Q: How can an antibody grip a helical surface crowded with charged and polar side chains, all of which water already solvates well?

A: It has to repay each group it buries with a suitable partner. That is the problem posed by this target, a sequence from the taurine dioxygenase of Halalkalibaculum roseum, possibly a single domain. Every structure and outcome here is a computational prediction, not a measurement.

Q: The target sequence is: MLYDDAGFIKEFTDAASDSFSQFAERYEKYLLERNETEFRKAGHKIKPVALMIGVNEVVEEYEHAKKLLHNNEPDRKLRKSAEKIRNITEHVISELQDLQE

The starting antibody Fv is: VH: DVQLQESGPSLVKPSQTLSLTCSVTGDSITNDRWSWIRKFPGNRLEYMGYVNKSGKAAYNPSLKSRISITRDTSKNQYYLDLNSVTTEDTATYYCANLPNDYWGQGTLVTVSA VL: DIVLTQSPATLSVTPGNSVSLSCRASQSVVYKLHWYQQKSHESPRLLIKFATFLLSGIPSRFSGSGSGTDFTLSINSVETEDFGMYFCQQGRSRIPTFGGGTKLEIK

In silico complex, binder last:
């Protein structure tokens, strides 16, 4: 149930923003370290939030990056994926902040 | 090609309101967040605030209630009003969108008696 | 308020030499630290976003490093076109803040 309650909206958007910031940080760290176990944990944690707010692009890039790891692709491709995730995440966080206002 | 252009007075007297216009071409101002940034004579940059996609504004706490940022979607313009200015408000004022690296050319506003 | 402290305030260098510019944040900005260049009579220009990502069109002699509170902009083999002001900017808070800047000038 979504009430016209500025306090509830703020709590939800702050939590989602923190989740996306944390995801972007962990995504880059574990992807570049090629730490597949921790990378998958980060993906599993963000998927429900991303799907709930309709940001399929995050999930799609995460699935692409798993293939990059599986295929042992060069670091340049991993870094490009991490950059893409930071750009998407920054956009999402900006949109969440606008909902509080 | 998005372009931003500041316009307004170059000289304002103390205690008056500094009013500037940013004209945006190449995109609708309803599609993004738009900000005002100023550079003081000592090369210090200060982010003043923004107006978001829905027309709501957010401000640097240091400017408190002296600042107002508004927009007119029919003219594709947004505005800065800074009340009760002093000589310390002398600066070059930029309209900008930081994520896309969009900047106006800047306009110098001098606050002097 | 997240305060960004840049050092040195002025850096004199002979073209061809390499330099490093420091930006320290009063609290963690994670990776949300960006670097701008501003030459005389020009608007600022974004060089590096998110601490380490070089924007398209920026020469590869520029690089960024760091995370959390300590960040560095490096310029390998400085060229005459590189002289000017350099600013860091944090995007962690709703209202961004800028560092005080470093002036890069010819020795």
């Amino acid at each position: 149930m979504l009430y016209d309650d500025a306090g509830f909206i703020k709590e939800f958007t702050d939590a989602a923003s923190d989740s996306f910031s944390q995801f972007a940080e962990r995504y880059e760290k574990y992807l570049l370290e090629r730490n597949e176990t921790e990378f998958r944990k980060a993906g599993h944690k963000i998927k429900p939030v991303a799907l709930m707010i309709g940001v399929n692009e995050v999930v799609e890039e995460y699935e692409h990056a798993k293939k990059l790891l599986h295929n042992n692709e060069p670091d340049r491709k991993l870094r490009k994926s991490a950059e893409k995730i930071r750009n998407i995440t920054e956009h999402v966080i900006s949109e969440l902040q606008d909902l509080q206002e | 090609d998005v372009q931003l252009q500041e316009s307004g007075p170059s000289l304002v007297k103390p205690s008056q309101t500094l009013s500037l216009t940013c004209s945006v071409t190449g995109d609708s101002i309803t599609n993004d967040r738009w900000s005002w940034i100023r550079k003081f004579p000592g090369n210090r940059l200060e982010y003043m605030g923004y107006v978001n996609k829905s027309g709501k504004a957010a401000y640097n706490p240091s400017l408190k209630s002296r600042i107002s940022i508004t927009r007119d979607t029919s003219k594709n313009q947004y505005y800065l009003d800074l009340n009760s200015v002093t000589t310390e408000d002398t600066a070059t004022y930029y309209c900008a969108n930081l994520p896309n690296d969009y900047w106006g050319q800047g306009t110098l506003v001098t606050v002097s008696a | 308020d997240i305060v960004l402290t840049q050092s040195p305030a002025t850096l004199s260098v002979t073209p061809g030499n390499s330099v490093s510019l420091s930006c320290r944040a009063s609290q963690s900005v994670v990776y949300k630290l960006h670097w701008y260049q501003q030459k005389s009579h020009e608007s600022p220009r974004l060089l590096i976003k998110f601490a380490t990502f070089l924007l398209s069109g920026i020469p590869s002699r520029f690089s960024g490093s760091g995370s959390g509170t300590d960040f560095t902009l490096s310029i390998n083999s400085v060229e005459t076109e590189d002289f000017g002001m350099y600013f860091c900017q944090q995007g962690r808070s709703r209202i961004p803040t800028f560092g005080g800047g470093t002036k890069l000038e010819i020795k």

How are residues identified?

A: Numbering runs sequentially along each chain. Binder residues carry HC or LC, for heavy or light chain, and residues without either label belong to the target. The baseline is the best design so far.

Q: The first trial is HC N31R/K53S with LC T52S. How does it fare?

A: It outperforms the start in silico and becomes the baseline. In CDR-H2, HC Ser53 gives up the lysine's salt bridge and only grazes Glu95. HC position 31 has no steady contact before or after, while LC Ser52 now brushes Glu25 and Glu28. Elsewhere, HC Asn52 gains a hydrogen bond to Asp98 and LC Lys49 settles against Arg86. The benefit may therefore be indirect, and no single change can claim it.

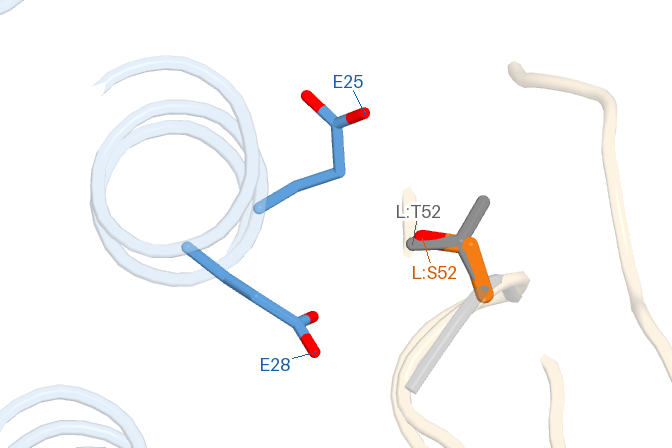
LC T52S near target Glu25 and Glu28, with the old binder laid onto the new pose, the old side chain gray, the new one orange and target residues blue. In every panel, a dashed line is a polar contact in that particular model; the text follows the consensus of the predictions, so the two can differ.

Q: What about HC N52I with LC V30I?

A: The calculation strongly disfavors the pair and finds no reliable binding arrangement. In the baseline, HC Asn52 hydrogen-bonds to Asp98 and LC Val30 rests against Asp18. Isoleucine's side chain offers a carboxylate no hydrogen bond, a plausible cost, though the LC change could contribute.

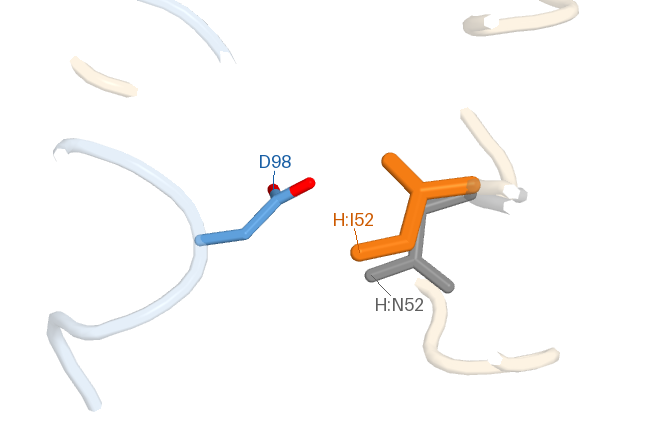
HC N52I beside target Asp98, with the variant laid onto the earlier pose.

Q: How does LC F53Y/R94G compare?

A: It underperforms by a wide margin in silico, with no dependable pose. LC Phe53 in CDR-L2 lies against Glu28, Ala82, Glu83 and Arg86. LC Arg94 in CDR-L3 touches Gln97 and hydrogen-bonds to the backbone of Gln100 and Glu101. Glycine removes that long reach, while tyrosine adds a hydroxyl that needs accommodating. Either could matter.

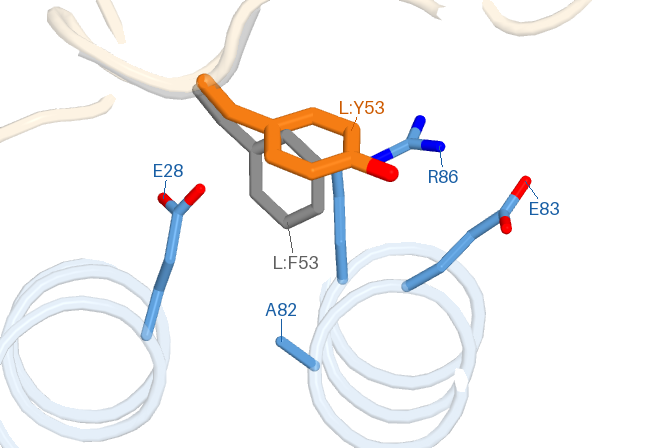
LC F53Y overlaid on the earlier pose among target Glu28, Ala82, Glu83 and Arg86.

Q: And HC P99Q with LC K32L/S52T?

A: This set is heavily disfavored by the calculation, and its placement is uncertain. LC Lys32 in CDR-L1 forms a salt bridge with Asp18 and contacts Ser17, Ser21 and Ile93. Leucine cannot supply that charge, which may hurt. The trial also replaces HC Pro99, which leans on Glu90, and restores threonine at the lightly engaged LC position 52.

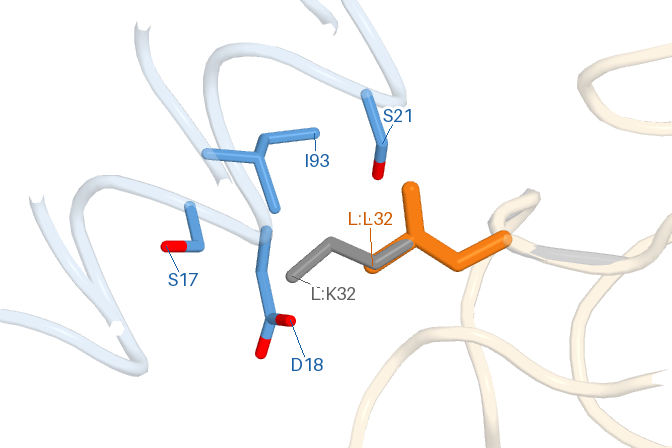
LC K32L overlaid on the earlier pose near target Ser17, Asp18, Ser21 and Ile93.

Q: What happens with HC Y50A and LC Y31D/R94L?

A: The variant greatly underperforms in silico, leaving no trustworthy complex to inspect. Alanine removes the hydrogen bond from HC Tyr50 to Asp98, and leucine cannot reproduce LC Arg94's bonds to the target backbone. LC Tyr31 sits against Ser21, Gln22 and Glu25, so an aspartate there might also be repelled by Glu25.

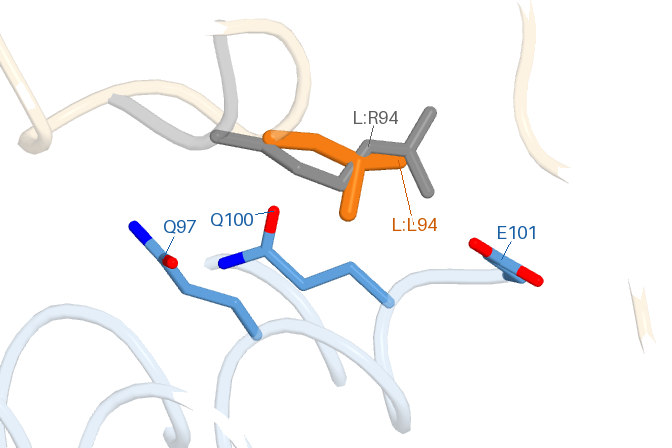
LC R94L with target Gln97, Gln100 and Glu101.

Q: What does LC V30K/Y31K/L55Q do?

A: It is sharply disfavored by the calculation, which settles on no convincing pose. LC Val30 contacts Asp18 and LC Tyr31 contacts Glu25, so lysines look electrostatically reasonable, and LC Leu55 only skims Arg86. The old contacts offer no clear explanation, but nearby opposite charge is evidently no guarantee.

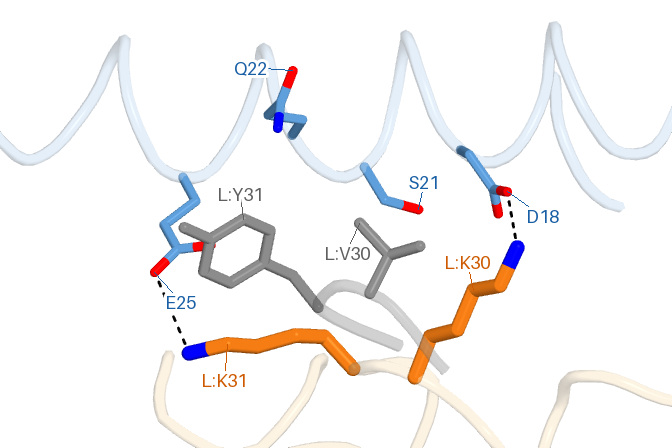
LC V30K/Y31K with target Asp18, Ser21, Gln22 and Glu25.

Q: How about LC V30L/Y31F/R94Y?

A: In silico it underperforms badly and cannot be placed with confidence. The CDR-L1 changes are modest, adding bulk beside Asp18 and removing a hydroxyl near Ser21, Gln22 and Glu25. Replacing LC Arg94 is chemically more drastic, taking a flexible, positive donor away from the target's acidic end. That is a suspect, though it is not isolated.

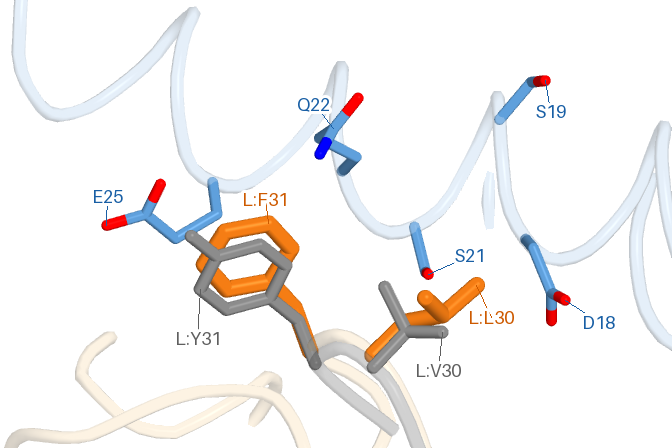
LC V30L/Y31F overlaid on the earlier pose near target Asp18, Ser21, Gln22 and Glu25.

Q: What comes of HC S54R/P99R with LC Y31K?

A: The calculation favors it, and all three changes enter the baseline. In CDR-H3, HC Pro99 touched only Glu90, whereas HC Arg99 lies along Asn87, Glu90 and His91 and hydrogen-bonds to Asn87's side chain and backbone. HC Arg54 bonds to the backbone of Asp98, where serine had no steady contact. LC Lys31 loses the tyrosine's contacts altogether.

The pose also shifts: HC Ser53 gains a hydrogen bond to Glu95, HC Asn52 loses its bond to Asp98, and LC Val30 leaves Asp18. The new HC contacts plausibly outweigh what CDR-L1 gives up.

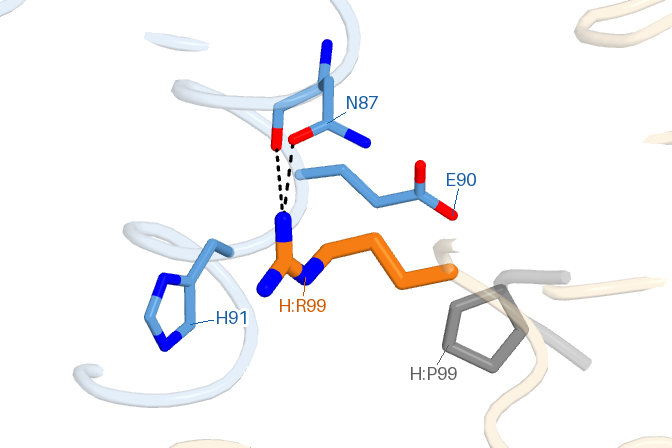
HC P99R with target Asn87, Glu90 and His91.

Q: From that baseline, how does LC L54F/R94Y do?

A: It underperforms severely in silico, without a credible pose. LC Arg94 now forms salt bridges with Asp98 and Glu101 and bonds to the backbone of Gln97. Neutral tyrosine cannot keep those ion pairs. LC Leu54 hardly reaches Arg79, making the lost arginine the likelier cause.

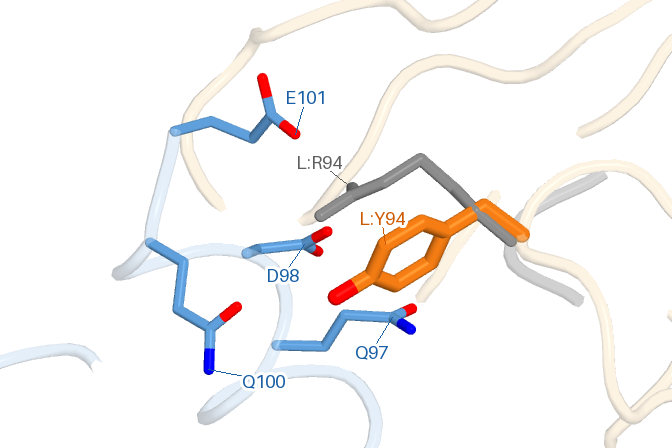
LC R94Y overlaid on the earlier pose near target Gln97, Asp98, Gln100 and Glu101.

Q: And HC R33M with LC L54Y?

A: Strongly disfavored by the calculation, this variant also lacks a reliable arrangement. HC Arg33 in CDR-H1 rests on Ser94, hydrogen-bonds to Gln97 and pairs with Asp98. Methionine keeps much of the length but neither the charge nor the donors, which probably matters. A bulky ring at LC position 54, near Arg79, may add its own cost.

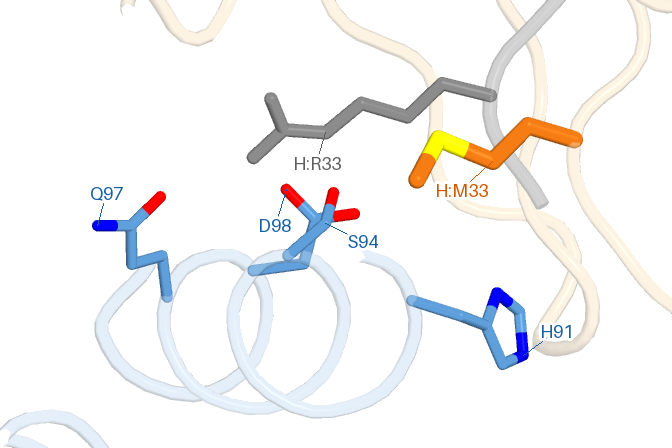
HC R33M with target His91, Ser94, Gln97 and Asp98.

Q: What is the result for LC S56K/R94P?

A: It greatly underperforms the baseline in silico, and its pose is unresolved. LC Ser56 hydrogen-bonds to Glu83 through both backbone and side chain, a short-range fit that lysine may not reproduce despite its charge. Proline meanwhile removes LC Arg94's salt bridges and could distort CDR-L3.

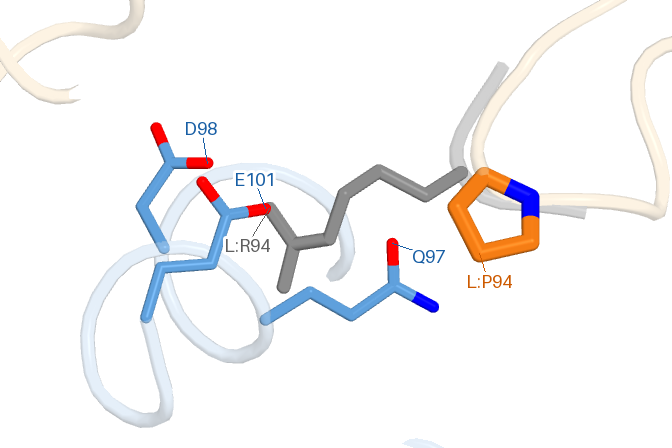
LC R94P with target Gln97, Asp98 and Glu101.

Q: How does HC R99K with LC F53Y turn out?

A: The calculation disfavors it by a large margin. HC Lys99 hydrogen-bonds to His91 but loses arginine's contacts with Asn87 and Glu90, and HC Asn100 also lets go of Asn87. LC Tyr53 gains a hydrogen bond to Glu28 and trades contact with Ala82 for Arg86. Charge alone seems insufficient at HC position 99, although the tyrosine may share responsibility.

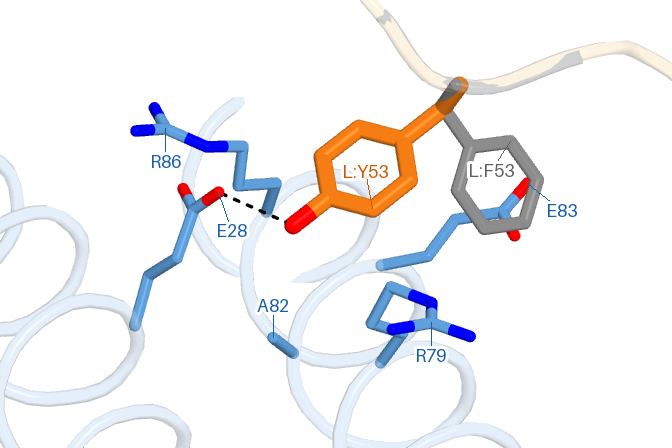
LC F53Y near target Glu28, Ala82, Glu83 and Arg86, with the old binder laid onto the new pose.

Q: What about HC R99E with LC L54Y/S56E?

A: This combination underperforms heavily in silico and yields no dependable complex. One glutamate replaces HC Arg99 beside Glu90, and the other replaces LC Ser56, the partner of Glu83. Both would bring negative charge to target carboxylates, so repulsion is a reasonable inference. The tyrosine's effect near Arg79 cannot be separated out.

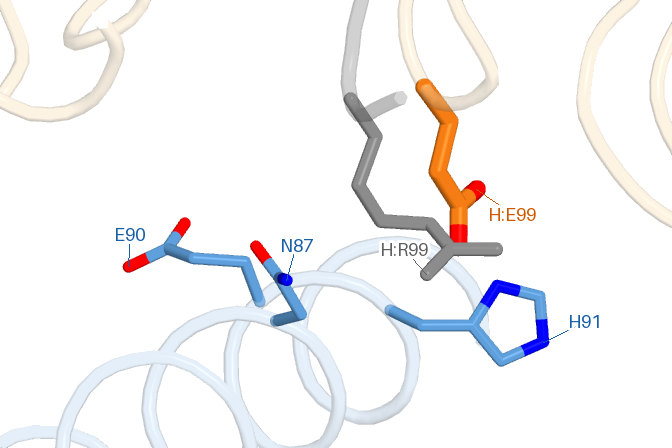
HC R99E with target Asn87, Glu90 and His91.

Q: Where does HC R54M/R99Y with LC S56F land?

A: It is strongly disfavored by the calculation. HC Met54 touches Asp98 and Leu99 but lacks arginine's bond to the target backbone. HC Tyr99 keeps only the His91 contact, and LC Phe56 loses hold of Glu83. Each position surrenders hydrogen bonding, which suggests that nonpolar bulk is a poor substitute on this surface.

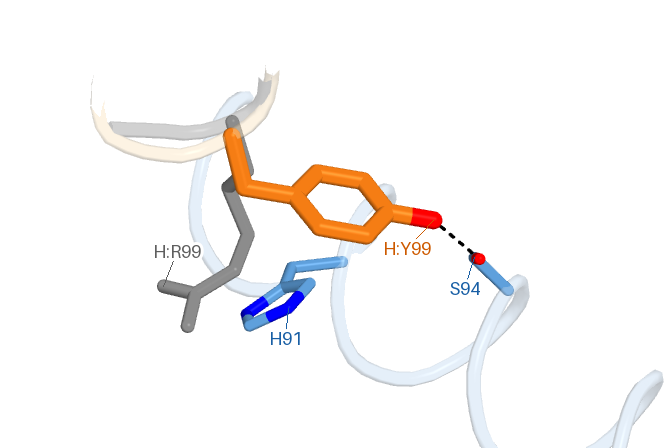
HC R99Y near target His91 and Ser94, with the old binder laid onto the new pose.

Q: And HC R99Q with LC F53Y?

A: In silico, the pair underperforms by a wide margin. HC Gln99 touches His91 and hydrogen-bonds to Ser94, but neither it nor HC Asn100 bonds to Asn87. LC Tyr53 merely brushes Glu28 and Arg86, where phenylalanine lay against Glu28, Ala82 and Glu83. As in the lysine trial, losing Asn87 may matter, but the tyrosine again confounds the comparison.

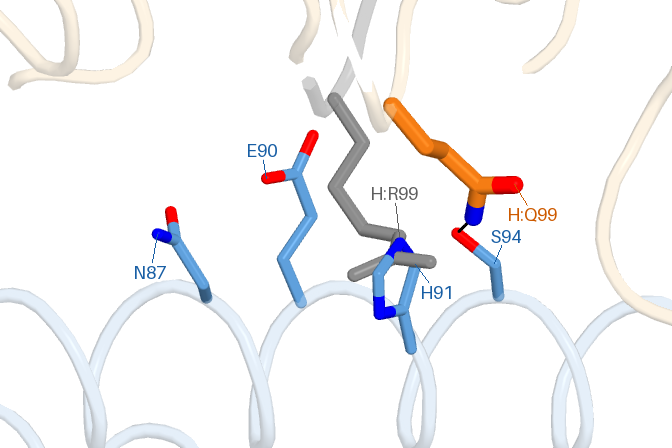
HC R99Q with target Asn87, Glu90, His91 and Ser94.

Q: What follows from HC N52Q with LC F50M?

A: The calculation heavily disfavors it. HC Gln52 contacts Asp98 as asparagine did. LC Phe50 spans Arg86 and Glu90, while methionine retains only Arg86. A flat ring may cover those side chains' aliphatic stems better, or glutamine may be too long, but such small contact differences do not fully explain so large a drop.

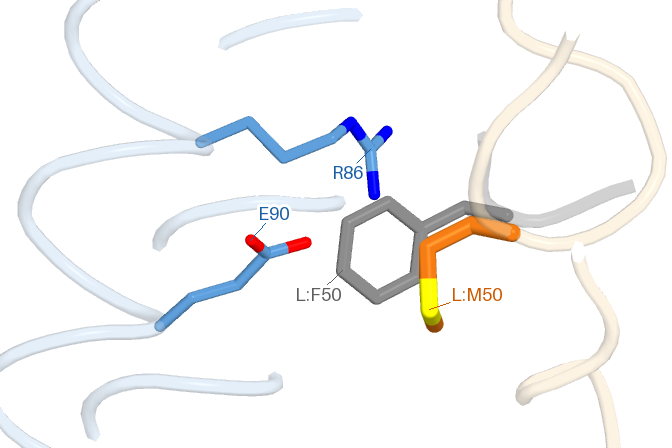
LC F50M with target Arg86 and Glu90.

Q: How does HC N52S with LC L55M fare?

A: It outperforms the baseline in silico, and both changes are kept. HC Ser52 still touches Asp98 and LC Met55 still touches Glu83, so the differences lie elsewhere. HC Arg31's backbone bonds to His91, HC Arg33 bonds to the backbone of Ser94, and HC Tyr50 closes against Asp98, though HC Asp32 leaves His91. The smaller serine may let its neighbors settle closer, but methionine could contribute too.

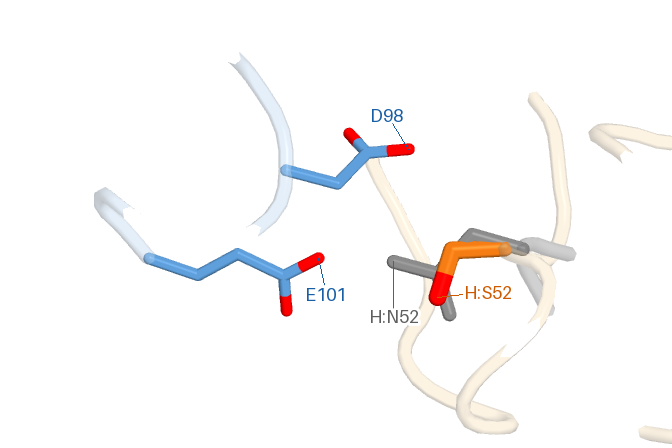
HC N52S with target Asp98 and Glu101.

Q: What does HC D101S with LC K32P/S93T do?

A: It is sharply disfavored by the calculation. HC position 101 has no steady contact either way, LC position 32 still grazes Ser21, and LC Thr93 gains a bond from its backbone to Gln97. The pose shifts, pairing LC Lys31 with Glu25 while HC Arg31 loses its bond to His91 and HC Tyr50 its packing against Asp98. Altered loop shapes may be pulling the binder out of a better fit.

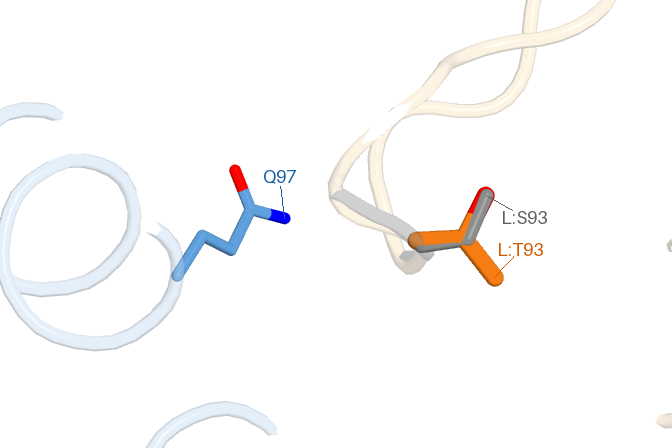
LC S93T near target Gln97, with the old binder laid onto the new pose.

Q: Which design is best overall?

A: The one carrying HC N31R/N52S/K53S/S54R/P99R and LC Y31K/T52S/L55M. It far outperforms the start in silico, and its interface is predicted with confidence.

Its sequence is: VH: DVQLQESGPSLVKPSQTLSLTCSVTGDSITRDRWSWIRKFPGNRLEYMGYVSSRGKAAYNPSLKSRISITRDTSKNQYYLDLNSVTTEDTATYYCANLRNDYWGQGTLVTVSA VL: DIVLTQSPATLSVTPGNSVSLSCRASQSVVKKLHWYQQKSHESPRLLIKFASFLMSGIPSRFSGSGSGTDFTLSINSVETEDFGMYFCQQGRSRIPTFGGGTKLEIK

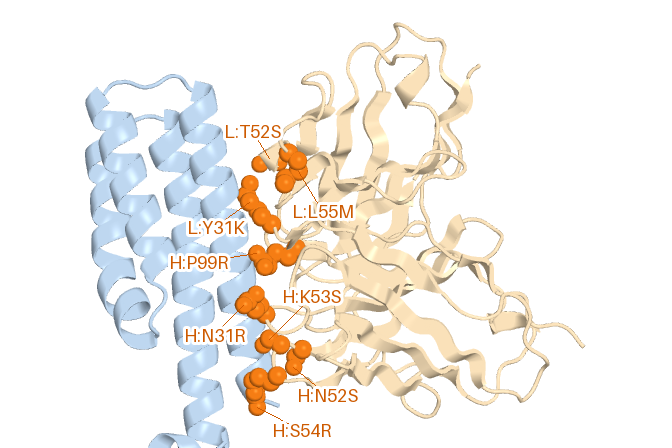
The whole final complex, with the target pale blue, the binder pale orange and side chains that differ from the start as orange spheres.

Q: What does this target want from a binder?

A: The predictions favor well-placed arginines and hydrogen bonds along the helix bearing Glu83 through Asp98. HC Arg33 and LC Arg94 both pair with Asp98 and contact Gln97, with HC Tyr50 also bonding to Asp98. HC Arg99 lies across Glu90 and His91 and, with HC Asn100, bonds to Asn87, while framework LC Lys49 pairs with Glu90.

They also favor small polar residues at close quarters: HC Ser52 by Asp98, HC Ser53 at Glu95 and LC Ser56 at Glu83. Nonpolar cover comes from LC Phe50 on Arg86, LC Phe53 over Glu28, Ala82 and Glu83, and LC Met55 on Glu83.

Because the changes come in groups, individual preferences remain inferences. Still, the predictions disfavor designs that replace HC Arg33, HC Arg99 or LC Arg94, add acids facing target carboxylates, enlarge HC position 52 or LC positions 54 and 56, or alter the CDR-L2 phenylalanines, even by a hydroxyl.